The target is a SAM-dependent methyltransferase from Cellvibrionaceae.

Target sequence: MEADRVRWDKRFDERPLTQPSVPAFFVEQSVSLPWGRALDVASGDGAVALWFARQGYDVTAMDISSVALSRLQGFADQEKLLINCKNIDLDDRSALETGLTETYELICLAHFKPSQELLEFLGSCLAPGGQLLLSTFNLQHHQHNGFSKRFCLTPGEFQSSVDGLHCVHYQSVRRGDSFMDDYRWQCSS

Starting minibinder: NEEELIEWARRRLRAILRRYRETGDEEAFDIYISFFRERAGLEGPEESREILAAIREVEEEVRQ

Co-folded model of the target and the binder:
Amino acid sequence: MEADRVRWDKRFDERPLTQPSVPAFFVEQSVSLPWGRALDVASGDGAVALWFARQGYDVTAMDISSVALSRLQGFADQEKLLINCKNIDLDDRSALETGLTETYELICLAHFKPSQELLEFLGSCLAPGGQLLLSTFNLQHHQHNGFSKRFCLTPGEFQSSVDGLHCVHYQSVRRGDSFMDDYRWQCSS
Amino acid sequence: NEEELIEWARRRLRAILRRYRETGDEEAFDIYISFFRERAGLEGPEESREILAAIREVEEEVRQ
Repeated sequence: MEADRVRWDKRFDERPLTQPSVPAFFVEQSVSLPWGRALDVASGDGAVALWFARQGYDVTAMDISSVALSRLQGFADQEKLLINCKNIDLDDRSALETGLTETYELICLAHFKPSQELLEFLGSCLAPGGQLLLSTFNLQHHQHNGFSKRFCLTPGEFQSSVDGLHCVHYQSVRRGDSFMDDYRWQCSS
Repeated sequence: NEEELIEWARRRLRAILRRYRETGDEEAFDIYISFFRERAGLEGPEESREILAAIREVEEEVRQ
């Protein structure tokens, strides 16, 4: 949404020029993931995108904030990484359908609570054998750190109800001061 | 599958070679190729062998 774009543009414009940290789940899963095209959804300034680009993936990063994507491109340029950036509003289904015409072996969501509708759409963008990964804050993060509850995953919320996706890994985990739910799905068929 | 991965890797390598020739940035090419080689080494023996051969082909073309 436009208000989200303005808010995220401002937040990223105010960030120091240091590269973001990749959530541990993506590092932990890396060696077992299918290689090929990777899509980083709601990438921000590119922690996950940069991580997979360093692993030789053909990476596309998409975010509503052009400021975040400009920061991402700067980080990628510094390391001589090739990342395709797309400025897309995730609430605009037509823009998503127009902007995502390929299929992907790997789709990632970090620090972003998707709707079930968005998850199902992203599942339809997986190549055969492709996998979708999600790592974001859970209710314990709200309880311990005061993070907004409406952006937190509830226990097991996506384990069994996402059409077209088979959940092959789910955990609730504490990493330092962060409380995360991690999901890995594979395309059902 | 094994053949789809090898085909993807060959096409990706040709795209990287084309981009290097458009930009002339030899350092970027070398850096990308080192990432690609390392990742290919994590695949199965046949995939790794085929992709490493494809890497040598684009490295040879760069010297032309």

The structures and binding effects described here, however plausible, are computed predictions and have not been measured.

The first variant, N1S, changes the binder's N-terminal Asn1, a loop residue with no lasting contact with the target. Predicted affinity after N1S stands far below that of the starting design, which remains the incumbent. The model cannot place the variant on the target with confidence, and the contacts do not explain why.

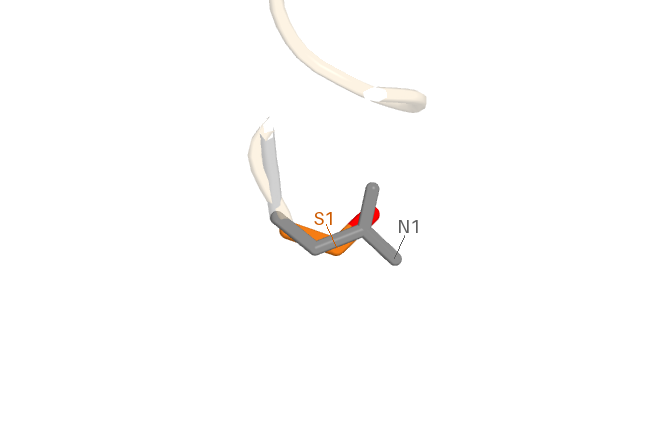
N1S, with the old side chain gray and the new one orange; target residues, blue in close-ups, are too distant to be drawn here. Each close-up shows one of several predicted models, with close polar atoms joined by dashes; the text counts only contacts that most of the models share.

A28V enlarges Ala28, which sits in the binder's second helix against target Lys80. Per the model, A28V probably boosts affinity for the target greatly, and the variant becomes the incumbent. Val28 keeps Lys80 and also reaches target Leu82, so its added methyl groups likely fill nonpolar space between the two. Elsewhere, binder Phe35 picks up target Gly56, while binder Glu43 leaves target Trp35.

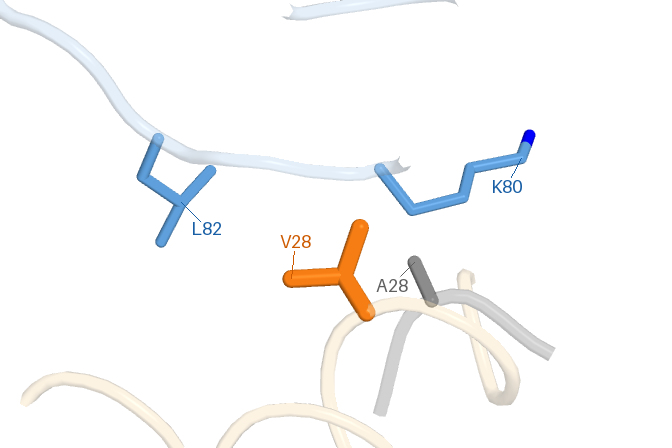
A28V beside target Lys80 and Leu82.

F36M replaces the binder's Phe36, a second-helix residue resting on target Trp35. Under F36M, computed affinity moves sharply downward, so Phe36 stays. Methionine still meets the tryptophan, but a flexible chain is probably a poorer partner for the flat indole than a rigid aromatic ring.

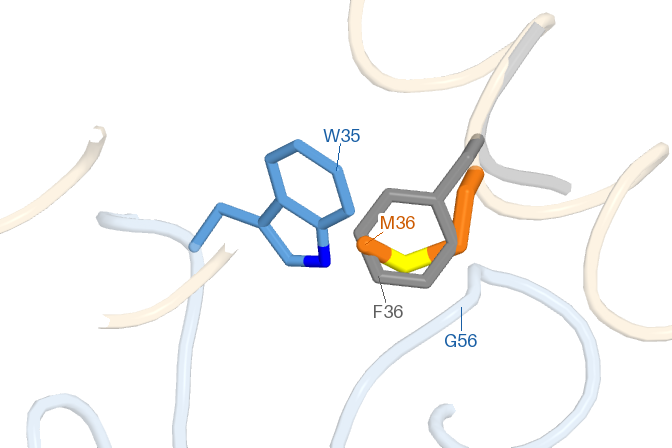
F36M with target Trp35 and Gly56.

V28N/Y32W alters two second-helix residues: Val28, which lies against target Lys80 and Leu82, and Tyr32, which contacts Leu82 and hydrogen-bonds to its backbone. Modelled affinity after the pair stands far below the incumbent's, and both edits are dropped. No reliable bound arrangement emerges. Polarity at 28 or bulk at 32 could spoil the fit, but the two effects cannot be separated.

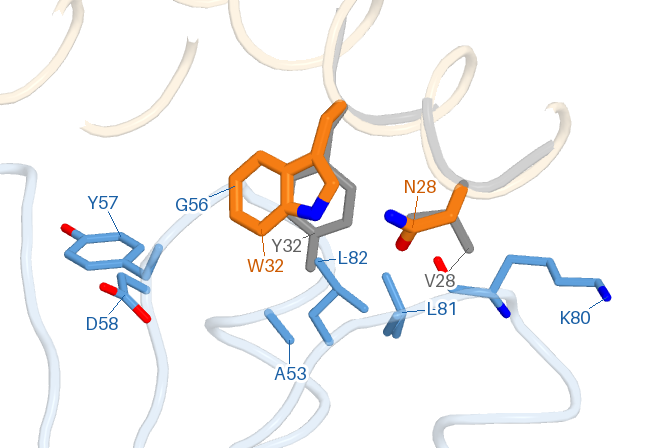
V28N/Y32W laid onto the earlier design's pose, near target residues including Gly56, Lys80, Leu81 and Leu82.

L5I/E27G edits both binder helices, where Leu5 in the first touches target Trp35 and Glu27 in the second touches target Lys80. Per the model, the pair probably lowers affinity severely, and the incumbent holds. The variant's position on the target is uncertain. Glycine has no side chain to offer Lys80, and both new residues favor a helix less than the old ones, so either edit could be responsible.

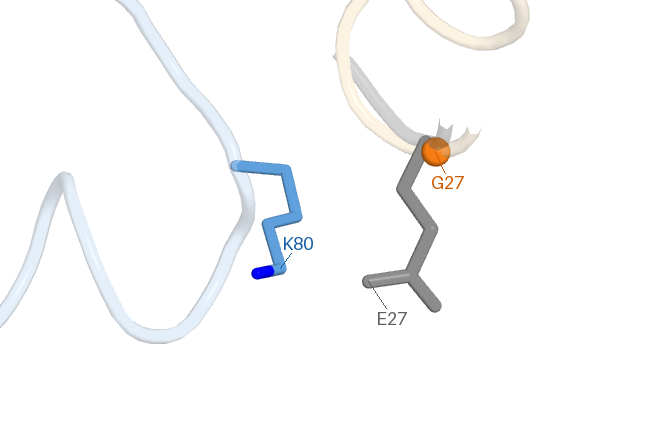
E27G laid onto the earlier design's pose, beside target Lys80.

E4L/L5Y changes neighbors in the first helix: Glu4, which grazes target Pro128, and Leu5, which leans on target Trp35. Under these edits, expected affinity moves far downward, and neither is kept. The model settles on no dependable complex. Tyrosine may be too large beside the tryptophan, or leucine may be poorly suited to an edge position.

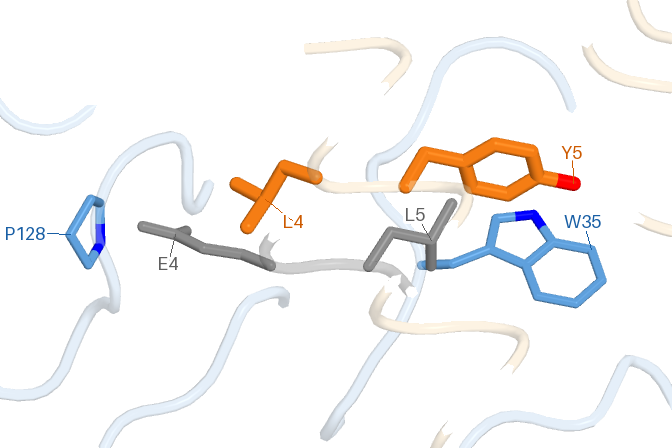
E4L/L5Y with target Trp35 and Pro128.

I16V trims Ile16, a first-helix residue in marginal contact with target Leu82. Predicted affinity after I16V stands below the incumbent's, so isoleucine is retained. Val16 has no persistent contact with the target. The missing methyl group may have helped cover Leu82 or supported the binder's own core.

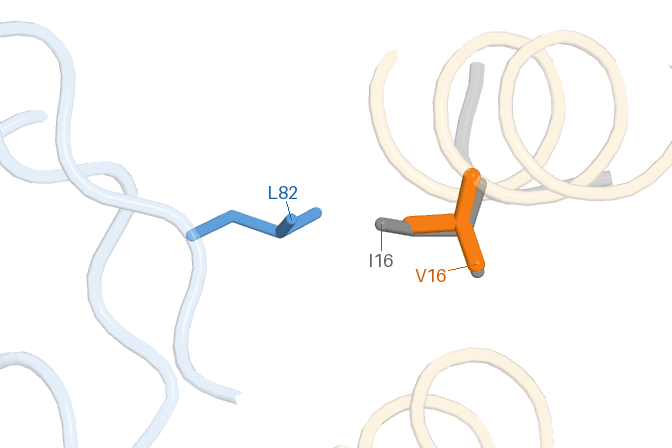
I16V near target Leu82.

F35I swaps out the binder's Phe35, whose ring extends from the second helix across target Arg54, Gln55, Gly56 and Leu81. Per the model, F35I probably boosts affinity, and it joins A28V in the incumbent. Ile35 only brushes those residues and target Ala53, but binder Tyr32 gains target Leu81 and binder Glu43 returns to target Trp35. The smaller side chain may let the rest of the helix seat better.

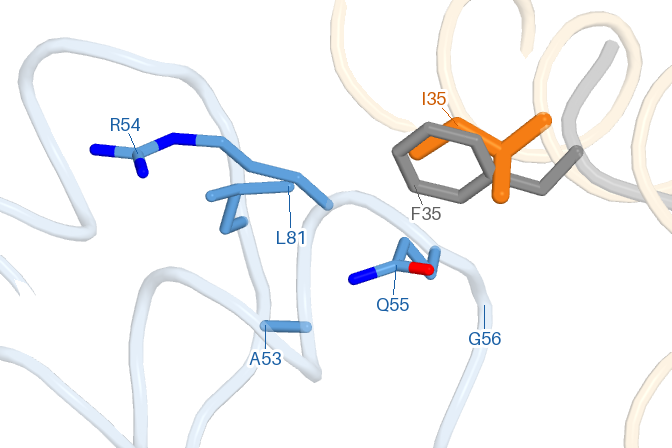
F35I with target Ala53, Arg54, Gln55, Gly56 and Leu81.

W8F shrinks the ring system of Trp8, which projects from the first helix onto target Trp35 and Gly36. Under W8F, computed affinity hardly moves, and Trp8 stays. Phe8 keeps both contacts and adds target Asp58, while target Trp35 gains binder Ala9 and loses binder Glu43. A plain phenyl ring appears to do about as much here as the indole.

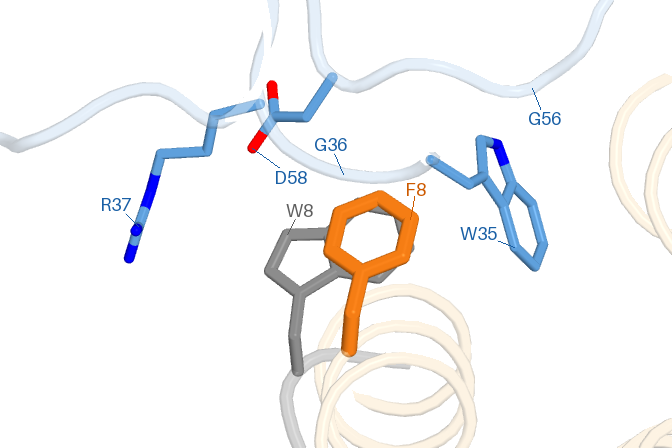
W8F with target Trp35, Gly36, Arg37, Gly56 and Asp58.

R12F removes the charge of first-helix Arg12, which lies against target Asp58 and forms a salt bridge with it. Modelled affinity after R12F stands about level with the incumbent's, and the edit is not adopted. Phe12 still contacts Asp58, and binder Phe36 gains target Gly56. The extra packing may offset the lost bridge, or the bridge may contribute little.

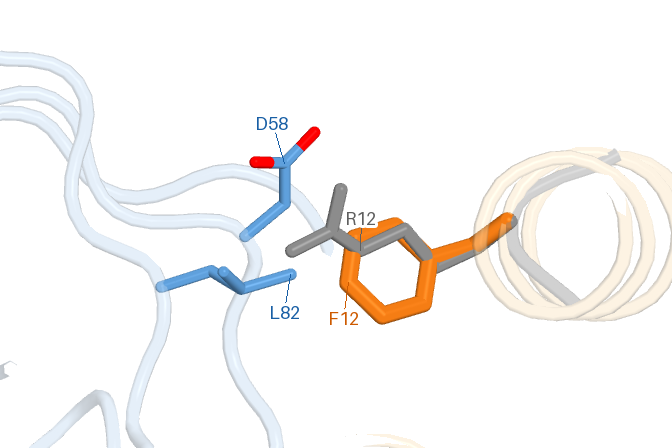
R12F with target Asp58 and Leu82.

Y32N/E43Q pairs a second-helix edit with one in the following loop. Tyr32 touches target Leu81 and Leu82 and hydrogen-bonds to the Leu82 backbone, while Glu43 rests on target Trp35. Per the model, the pair probably boosts affinity, and both edits enter the incumbent. Asn32 hydrogen-bonds to the backbone of target Lys80 and still meets Leu82, and Gln43 stays on Trp35. Binder Arg39 gains hydrogen bonds to the target's Leu33 backbone and Tyr57, and also lies against that tyrosine. This polar network may explain the gain, though neither edit can be credited alone.

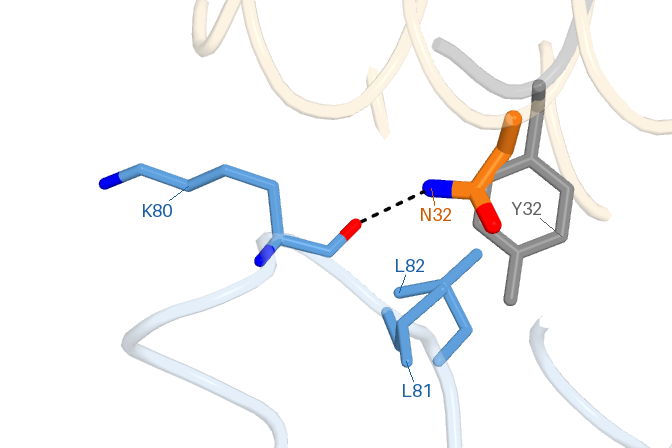
Y32N with target Lys80, Leu81 and Leu82.

V28A restores alanine where the binder's Val28 spans target Lys80 and Leu82. Under V28A, predicted affinity moves downward, so valine is kept. Ala28 reaches only Lys80, which gains a salt bridge with binder Asp25 and loses contact with binder Glu27. Together with A28V, this suggests that nonpolar contact with Leu82 is what makes valine useful.

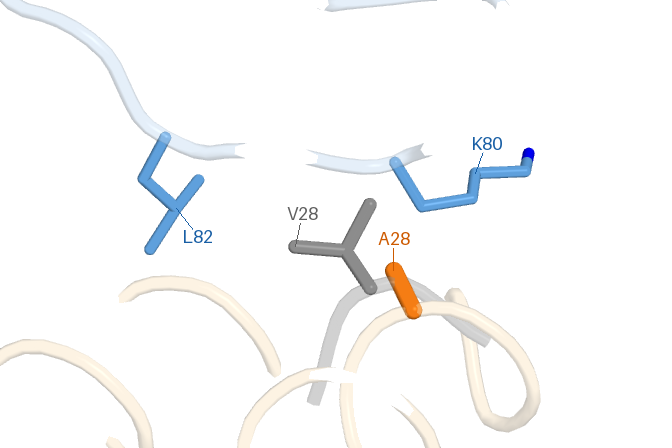
V28A beside target Lys80 and Leu82.

R19V shortens Arg19, a first-helix residue lying against target Leu82. Expected affinity after R19V stands roughly level with the incumbent's, and arginine remains. Val19 preserves the contact, which suggests that Leu82 needs only some hydrocarbon from this position and gains little from the charge.

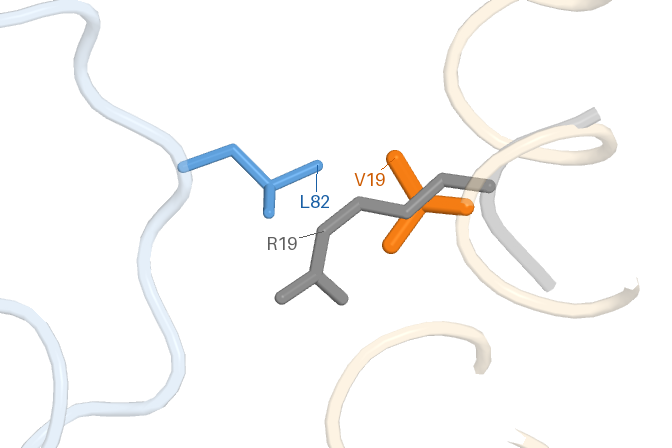
R19V near target Leu82.

I16V/R39K changes Ile16, at the fringe of target Leu82, together with second-helix Arg39, which contacts target Trp35 and Tyr57 and hydrogen-bonds to Tyr57 and the target's Leu33 backbone. Per the model, the pair probably does not alter affinity much, and the incumbent holds. Val16 still skims Leu82, while Lys39 keeps only Trp35. A long, basic side chain may be enough at 39, even without those hydrogen bonds. However, I16V alone was unfavorable in an earlier background, and the contacts do not show why the pair escapes that cost.

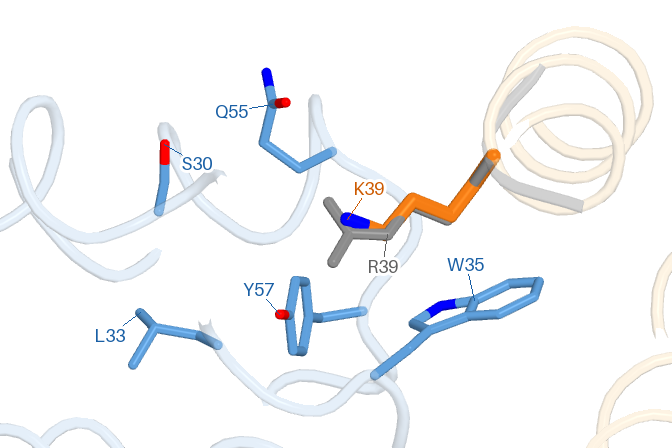
R39K with target Ser30, Leu33, Trp35, Gln55 and Tyr57.

I31G strips the side chain from Ile31, which presses on target Lys80 from the second helix. Under I31G, modelled affinity moves steeply downward, and the edit is discarded. Gly31 makes no sustained contact with the target. It probably uncovers the hydrocarbon stem of the lysine and may also loosen the helix.

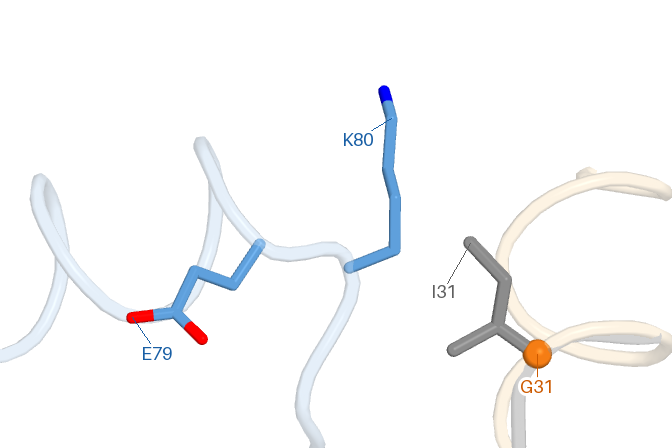
I31G with target Glu79 and Lys80.

R39S puts a small polar residue in place of Arg39, the binder's link to target Leu33, Trp35 and Tyr57. Computed affinity after R39S stands below the incumbent's, so Arg39 stays. Ser39 touches Trp35 and hydrogen-bonds to the backbone of target Gln55, but loses Leu33 and Tyr57. Since the lysine variant loses those too without an overall penalty, the likelier cause is reduced length or the missing positive charge.

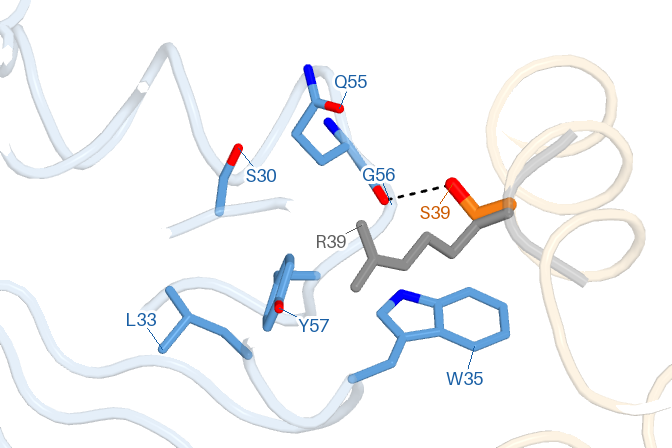
R39S among target residues including Leu33, Trp35, Gln55 and Tyr57.

W8Y places tyrosine where the binder's Trp8 now covers target Trp35, Gly36 and Arg37. Per the model, W8Y probably lowers affinity greatly, and tryptophan is retained. Tyr8 contacts target Trp35, Gly36 and Asp58 and hydrogen-bonds to the backbones of the latter two, while binder Ala40 loses Trp35. Because phenylalanine was tolerated earlier, suspicion falls on the hydroxyl, whose bonds may not repay the cost of shedding water or shifting the binder.

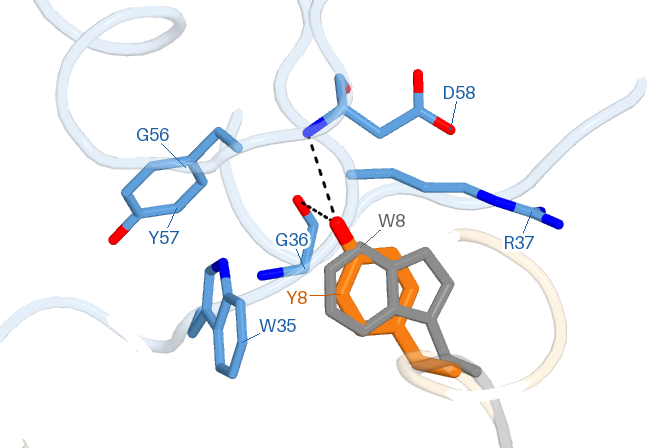
W8Y among target residues including Trp35, Gly36, Arg37 and Asp58.

L5A cuts back Leu5, a first-helix partner of target Trp35. Under L5A, predicted affinity moves downward, and leucine stays. Ala5 makes no stable contact, and binder Arg39 loses its hydrogen bond to target Leu33. Binder Arg12 and Asn32 gain hydrogen bonds to the backbone of target Leu82, and binder Ile16 settles against that residue. These additions apparently fail to make up for the losses around Trp35.

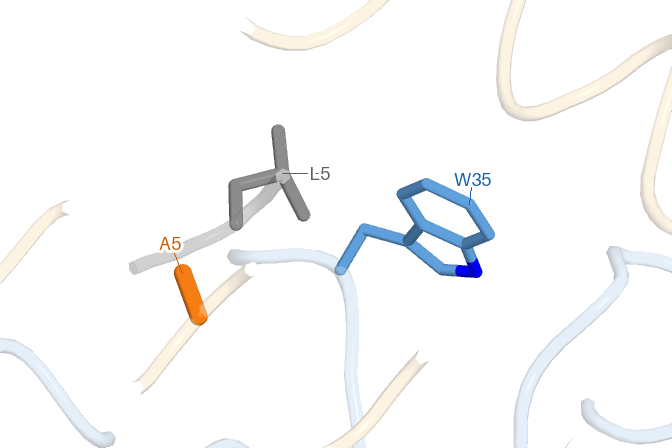
L5A beside target Trp35.

The best design overall carries A28V/Y32N/F35I/E43Q. Its interface is modelled with confidence, and its predicted affinity is far above that of the starting design.

Final sequence: NEEELIEWARRRLRAILRRYRETGDEEVFDINISIFRERAGLQGPEESREILAAIREVEEEVRQ

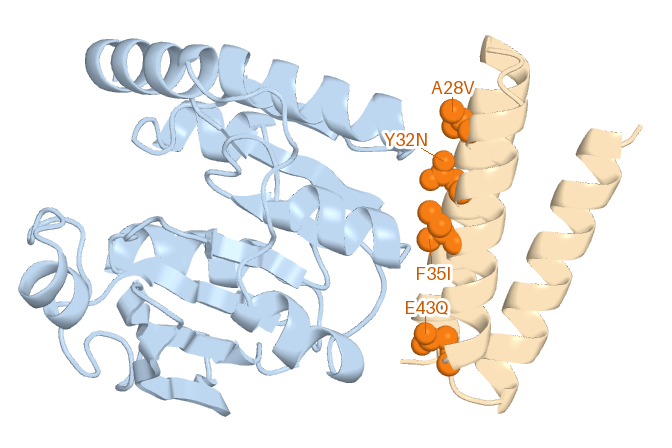
The whole final complex, with the target pale blue, the binder pale orange and the side chains that differ from the start as orange spheres.

The predictions favor a binder that covers two patches on this target. Around target Trp35, they favor leucine at binder position 5, tryptophan or phenylalanine at 8, phenylalanine at 36 and a long, basic residue at 39, with Ala40 and Gln43 completing the enclosure. Along target Lys80 to Leu82, they favor branched nonpolar side chains, Val28 and Ile31, with Glu27 pairing with the lysine and Ile16 the safer choice nearby. Asn32, which hydrogen-bonds to the target backbone, is favored in combination with Gln43. At binder position 35, isoleucine is preferred to phenylalanine despite its lighter contact, and positions 12 and 19 tolerate the nonpolar replacements tried.

The predictions argue against cutting binder positions 5, 28, 31 or 39 down to very small residues, and against methionine at 36, tyrosine at 8 and, for unexplained reasons, serine at 1. They also discourage trading close packing at either patch for an extra hydrogen bond or salt bridge.